The target was a phospholipase from Nonomuraea.

Target sequence: MVGSSLAALALITAFPAPAVTLQQKLTALSALTQPTARSAAAWRAAWQDRSSWAPYAFDWSTDLCSGSPDKPLGFDFSLPCVRHDFGYRNYKAMGRLPAHRERVDQAFLFDLGRVCAAYAEIRKTACDRLARSYYQAVRRLGAVY

Starting binder sequence: LEEIFEEFFELYKDSDEGDDFVEELFKIIYDVMLLAAKKAHDDDDDDHHHHSHDDDIEFAREILSYLKSFLQ

Here is the predicted structure of the unmutated complex.
């Protein structure tokens, strides 16, 4: 069937999808882990559409903020923690975390700062102090990764 | 506000642990209580500051309650 050619093409393009190169994966990982609004937005879009990123074979697993509260005093730090896990777990899986850890931690502080920007006065002060405490914790703990 | 300070110091005195997160909560509560006390001390020549001051006191009480849950 000549119509089978379209079905065969669909099968080839749907299964198997070619894996990306290591350099393509590192370029994407770098773009998704910068301390910028653009990078945070790009990561969030990727997080919401993980299936389209299957060729990159990223580790999307997370334990949120781990041993720290995800929402201390009601401040929702969960997504900043998820993005930080993404950076750590994927760079560690490629044996490259030490070279990128400082930047991934800076992206974490940036994300926490954006959470705190929604508040004013005393609540913002409290949020910013917690954000710095969470950031300093990953600086200390990540040093022994 | 004086009640909150008394509760804070009783809780801090009975604290037996130097957990970094708990320590930071104590520092935050103390700073919030000082800001609330400063606003109460400053001359208030319009009523809009009453609402801001009450919100600060409620936030300080909320933090104390949160901290108690960690020490239980």
């Amino acid at each position: 069937m000549v119509g089978s050619s379209l079905a065969a093409l669909a099968l080839i393009t749907a299964f198997p999808a070619p894996a990306v190169t290591l350099q393509q994966k590192l370029t994407a990982l770098s773009a998704l882990t910068q301390p910028t609004a653009r990078s945070a937005a790009a990561w969030r879009a990727a997080w919401q559409d993980r299936s389209s990123w299957a060729p990159y074979a990223f580790d999307w697993s997370t334990d949120l903020c781990s041993g720290s509260p995800d929402k201390p005093l009601g401040f929702d730090f969960s997504l900043p923690c998820v993005r930080h896990d993404f950076g750590y777990r994927n760079y560690k899986a490629m044996g490259r975390l030490p070279a990128h850890r400082e930047r991934v931690d800076q992206a974490f502080l940036f994300d926490l700062g954006r959470v705190c920007a929604a508040y004013a006065e005393i609540r913002k002060t409290a949020c910013d102090r917690l954000a710095r405490s969470y950031y300093q914790a990953v600086r200390r703990l990540g040093a022994v990764y | 506000l004086e009640e909150i300070f008394e509760e804070f110091f009783e809780l801090y005195k009975d604290s037996d642990e130097g957990d970094d997160f708990v320590e930071e909560l104590f520092k935050i509560i103390y700073d919030v209580m000082l800001l609330a006390a400063k606003k109460a001390h400053d001359d208030d020549d319009d009523d809009h500051h009453h609402h801001s001051h009450d919100d600060d006191i409620e936030f300080a009480r909320e933090i104390l309650s949160y901290l108690k849950s960690f020490l239980q």

All structures and outcomes were obtained by computation, and none was measured experimentally.

## Design 1

E24M+I28H+D55N altered the starting binder, the first incumbent. In its helix 2, E24 formed a salt bridge with target R129 and contacted S133, and I28 lay against target A126, R129 and L130. D55 in helix 3 grazed target R123. The mutant looked like a step backward in predicted binding, and no reliable pose was obtained. Losing a charge pair while placing a polar ring against a largely nonpolar patch may have been responsible, but the effects could not be separated.

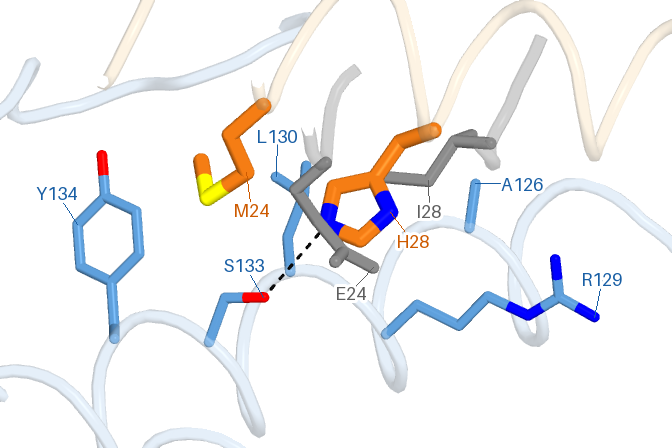
I28H and E24M beside target A126, R129, L130, S133 and Y134, with old side chains in gray, new ones in orange and target residues in blue. In every panel, a dashed line is a polar contact in that particular model; the text counts only contacts that most of the models share.

## Design 2

D55E lengthened the acidic side chain that brushed target R123. Versus the incumbent, it was predicted to bind about equally well and was not kept. E55 made no persistent contact with the target, suggesting that the original contact contributed little.

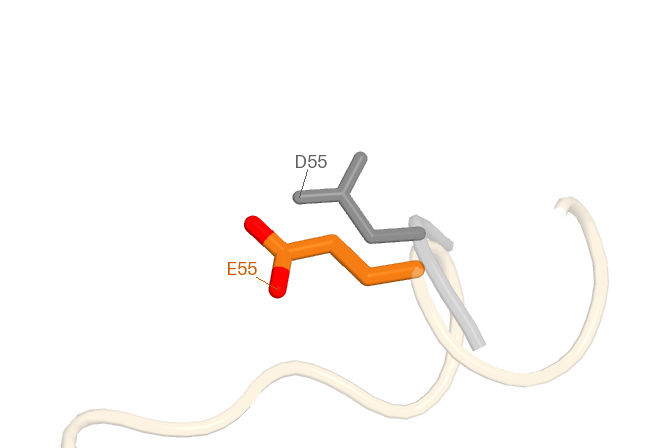
D55E, with no target residue near enough to be drawn.

## Design 3

K27I replaced a helix 2 lysine in marginal contact with target R129. Predicted binding stayed essentially level, and the incumbent stood. I27 did not engage the target, so removing a positive charge near the arginine apparently offered little.

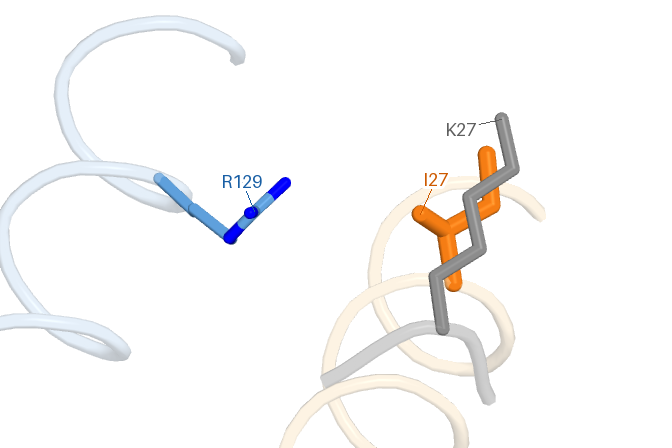
K27I beside target R129.

## Design 4

L25V+I28V+F59A shortened three hydrophobic binder residues. L25 in helix 2 had rested on target L73, I28 on A126, R129 and L130, and F59 in helix 3 on I122, R123 and A126. The mutant appeared to be a setback in modelled binding and could not be placed with confidence. Together, the smaller side chains probably left the interface underfilled.

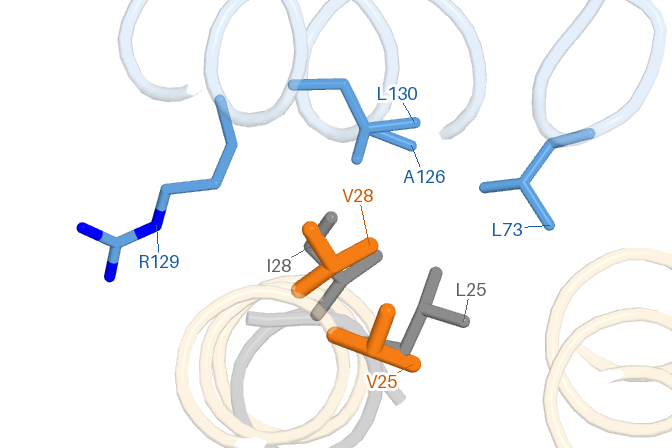
I28V and L25V with target L73, A126, R129 and L130.

## Design 5

L25R changed only the leucine that contacted target L73. Relative to the incumbent, it was predicted to bind worse, and its pose was uncertain. A long, charged side chain was probably costly to bury against this nonpolar surface.

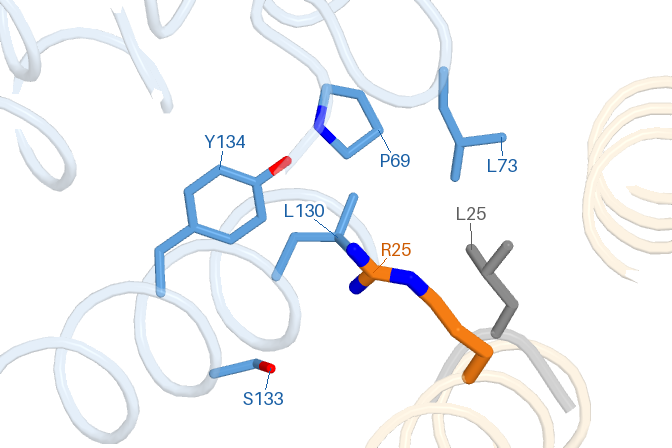
L25R among target P69, L73, L130, S133 and Y134.

## Design 6

F70V removed an aromatic ring near the end of helix 3 that lay on target P69. Computed binding was about unchanged, and the substitution was not adopted here. V70 had no steady target contact, and the salt bridge from binder E24 to target R129 also disappeared. Neither interaction seemed essential in this background.

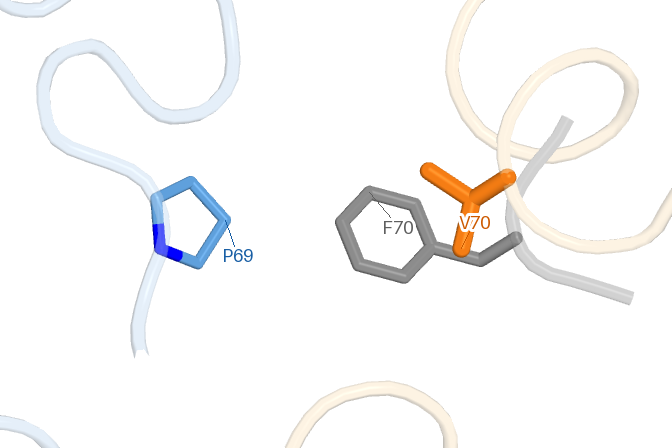
F70V beside target P69.

## Design 7

I63W enlarged a helix 3 residue that sat against target L73. The mutant looked like a loss in predicted binding and yielded no dependable pose. The bulky indole may have crowded the space between the binder helices and the target loop.

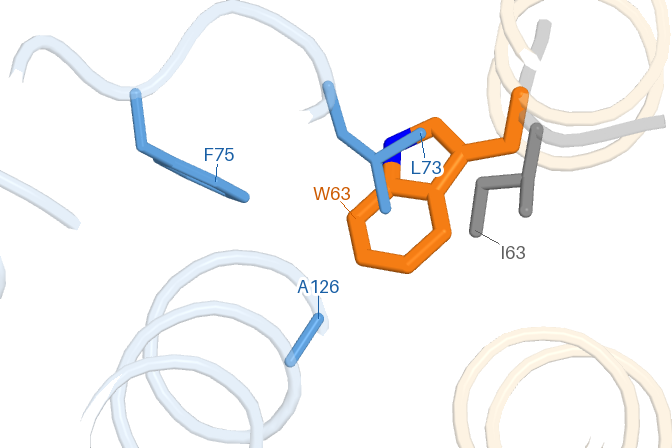
I63W with target L73, F75 and A126.

## Design 8

L35T replaced a helix 2 leucine that contacted target I122. Compared with the incumbent, it was predicted to bind better and took its place. T35 still lay against I122, while binder E24 lost its contact with target S133. The contacts did not explain the gain, although threonine may suit a partly exposed site by offering both a methyl group for packing and a hydroxyl for solvent.

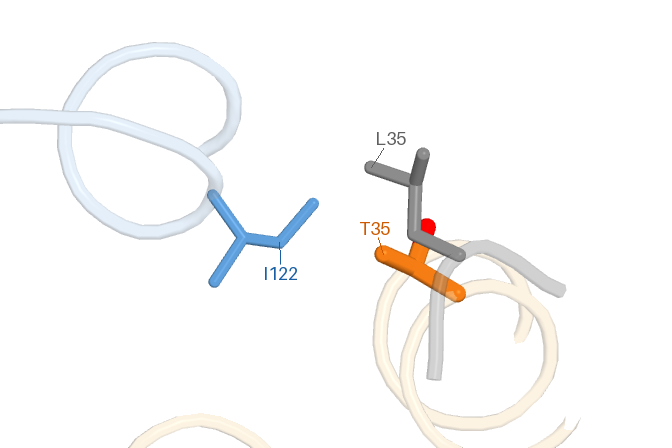
L35T beside target I122.

## Design 9

I28T+D43H+I63A was applied to the L35T incumbent. I28 had contacted target A126, R129 and L130, and I63 target L73, whereas D43 in helix 2 had no regular partner on the target. Predicted binding went up, and all three substitutions were carried forward.

T28 retained the contacts of isoleucine, A63 only grazed L73, and H43 stayed clear of the target. Elsewhere, binder D56 came against target I122, and binder D20 lost its salt bridge to target R140. Smaller residues at 28 and 63 may have let the helices settle more comfortably, consistent with the I63W result. However, I28V had been part of a losing combination, and no single substitution could be credited.

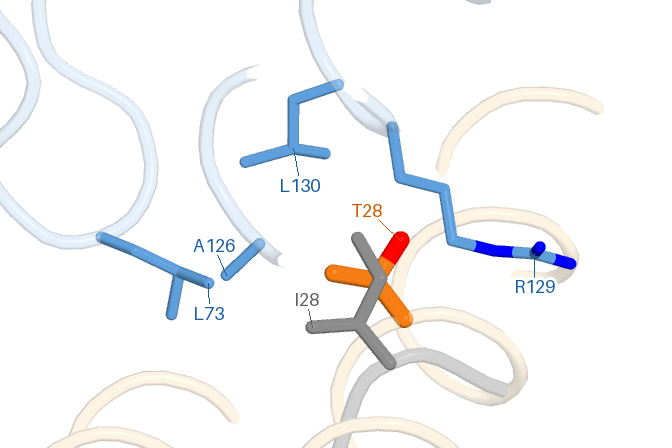
I28T with target L73, A126, R129 and L130.

## Design 10

D55N+F59L altered two helix 3 residues. In the incumbent, D55 formed a salt bridge with target R123, and F59 nestled among target F75, I122, R123 and A126. The mutant looked like a large step backward in predicted binding, with no trustworthy pose. Leucine probably could not cover the surface occupied by the ring, and asparagine could not preserve the charge pair. The neutral D55E result pointed toward F59L, but neither substitution was tested alone.

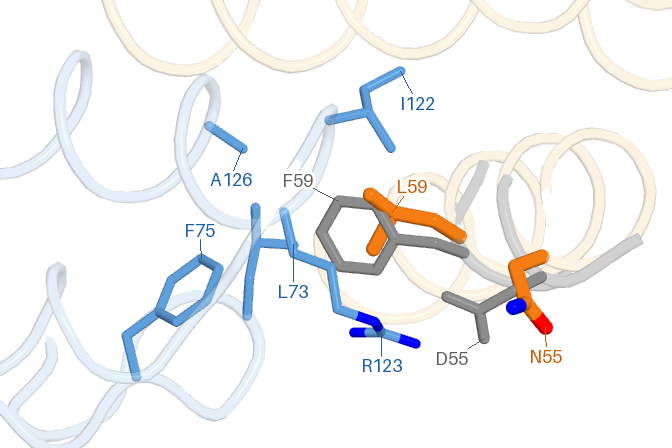
F59L and D55N with target L73, F75, I122, R123 and A126.

## Design 11

A36I enlarged a helix 2 alanine that only just reached target I122. Versus the incumbent, it was predicted to bind better and was retained. I36 packed against I122, plausibly adding hydrophobic contact where alanine had fallen short. Binder T28 also gained a hydrogen bond to target R129, while binder D31 lost its salt bridge to that arginine.

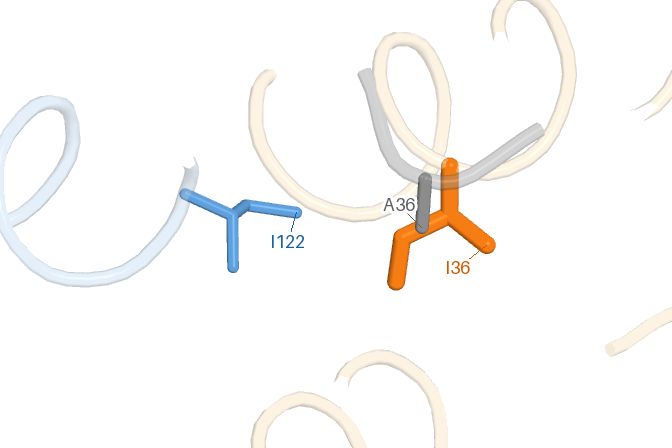
A36I beside target I122.

## Design 12

F5K replaced a helix 1 phenylalanine that had no sustained contact with the target. Predicted binding fell sharply, and the pose became unreliable. Interface contacts did not account for this. F5 may help hold the binder's helices together, a role that a charged lysine would fill poorly.

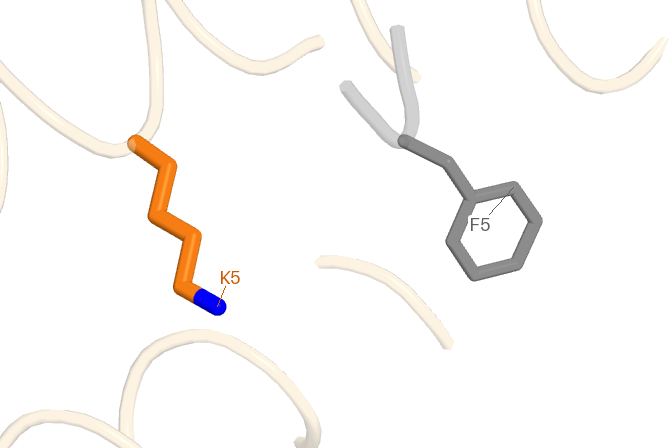
F5K laid onto the incumbent's pose, with no target residue near enough to be drawn.

## Design 13

H49Y+F70V changed both ends of helix 3, where H49 made no steady target contact and F70 rested on target P69. The mutant looked like an improvement in predicted binding and became the incumbent. Neither new residue engaged the target, so the contacts offered no explanation. The earlier neutral result for F70V hinted at a contribution from H49Y, although the background had since changed.

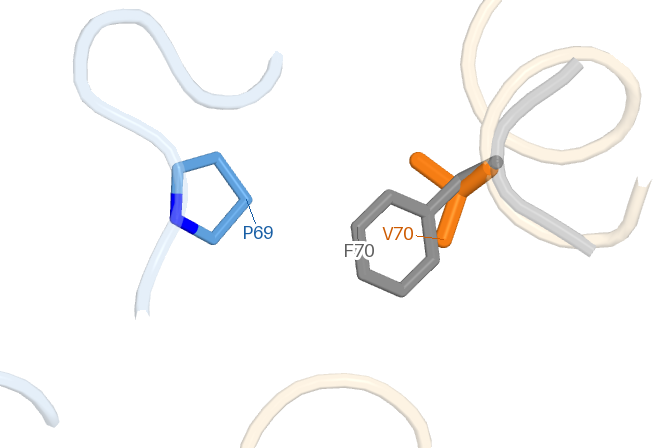
F70V next to target P69.

## Design 14

S52Q lengthened a helix 3 residue that had no consistent target contact. Against the incumbent, it was predicted to bind about as well and was set aside. Q52 formed a hydrogen bond with target E121, and binder T28 gained contact with target L130. The new bond may merely have replaced similar bonds to water.

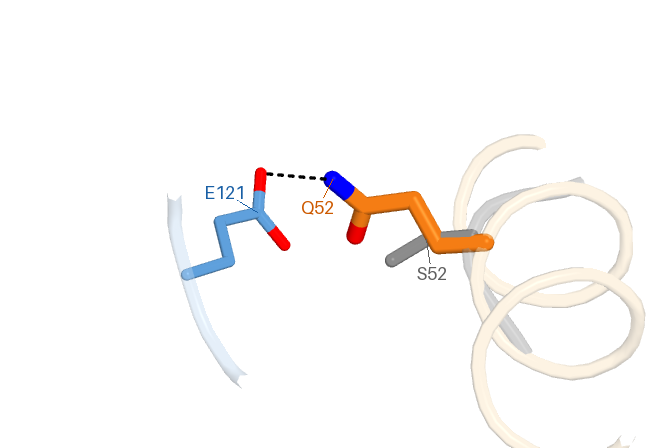
S52Q beside target E121.

## Design 15

K38E reversed the charge of a helix 2 residue that did not engage the target. Computed binding held roughly steady, leaving the incumbent in place. E38 likewise found no partner, although binder T28 again picked up target L130. Charge at this position appeared to matter little.

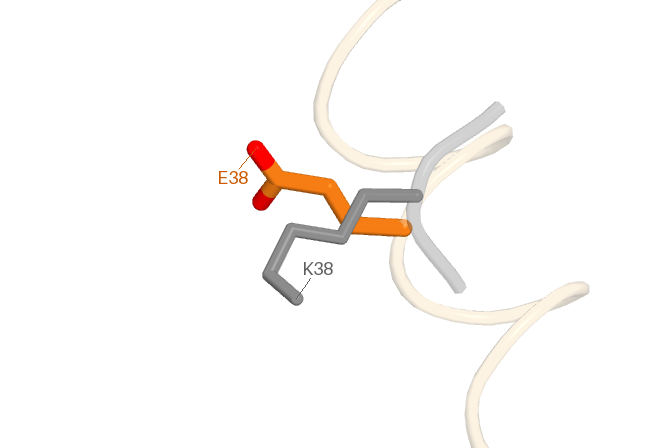
K38E, with no target residue near enough to be drawn.

## Design 16

D55S shortened and neutralized the aspartate, which in this incumbent only skimmed target R123. The mutant looked essentially equivalent in predicted binding and was not kept. S55 formed a hydrogen bond with R123, perhaps exchanging one weak polar interaction for another. An acid was apparently unnecessary here.

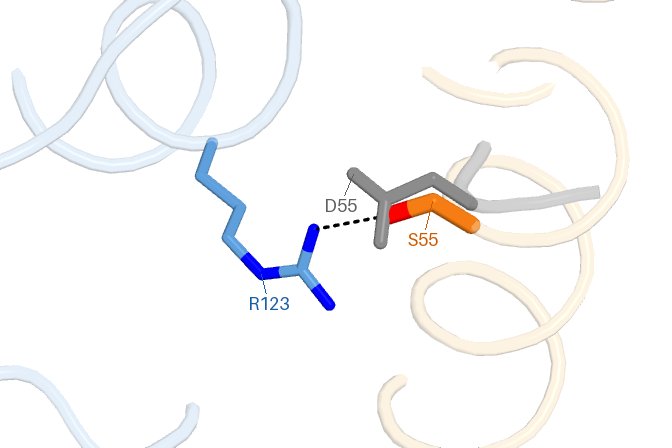
D55S beside target R123.

## Design 17

E58K reversed the charge of a helix 3 glutamate with no lasting target contact. Versus the incumbent, it was predicted to bind about equally well and was not adopted. K58 also made no steady contact and probably remained solvated.

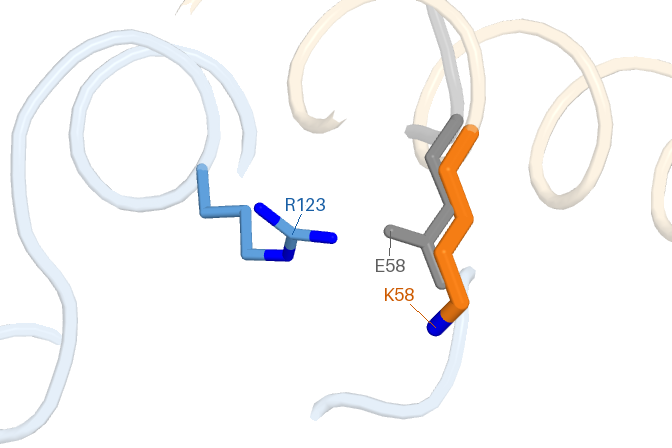
E58K near target R123.

## The best design and the target's preferences

Design 13 was best overall and was predicted to bind far better than the starting binder, with a confidently modelled interface. It carried I28T+L35T+A36I+D43H+H49Y+I63A+F70V.

Best binder sequence: LEEIFEEFFELYKDSDEGDDFVEELFKTIYDVMLTIAKKAHDHDDDDHYHHSHDDDIEFAREALSYLKSVLQ

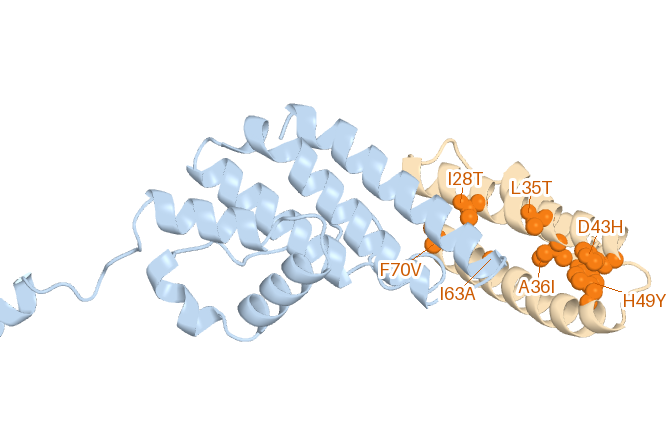
The whole final complex, with the target in pale blue, the binder in pale orange and side chains that differ from the start as orange spheres.

Binder helices 2 and 3 carried the interface. Against the target loop, binder F21 contacted P69 and P72, along with the helical Y134, while binder L25 contacted L73, and Y66 both P72 and L73. Along the target helix, binder F59 covered I122, R123 and A126 and reached loop residue F75. Binder T28 met A126 and R129, and V32 and T35 lay against I122. Binder E24 and E62 formed salt bridges with target R129 and R123, respectively. The contact between binder I36 and target I122 seen in design 11 was not evident in this model.

The predictions favored a largely hydrophobic face, with leucine at binder position 25, threonine at 35 and isoleucine at 36. Phenylalanine at 59, threonine at 28 and alanine at 63 were supported only by combined substitutions. The aromatics at 21 and 66, V32 and E62 were never varied, so their value was inferred from contacts alone. Positions 27, 38, 52, 55, 58 and 70 each tolerated a change, and added hydrogen bonds at 52 or 55 brought no clear benefit. The predictions argued against arginine at 25, a bulky ring at 63, shrinking 25, 28 and 59 together, and placing a lysine at 5, even though that position had no steady contact with the target.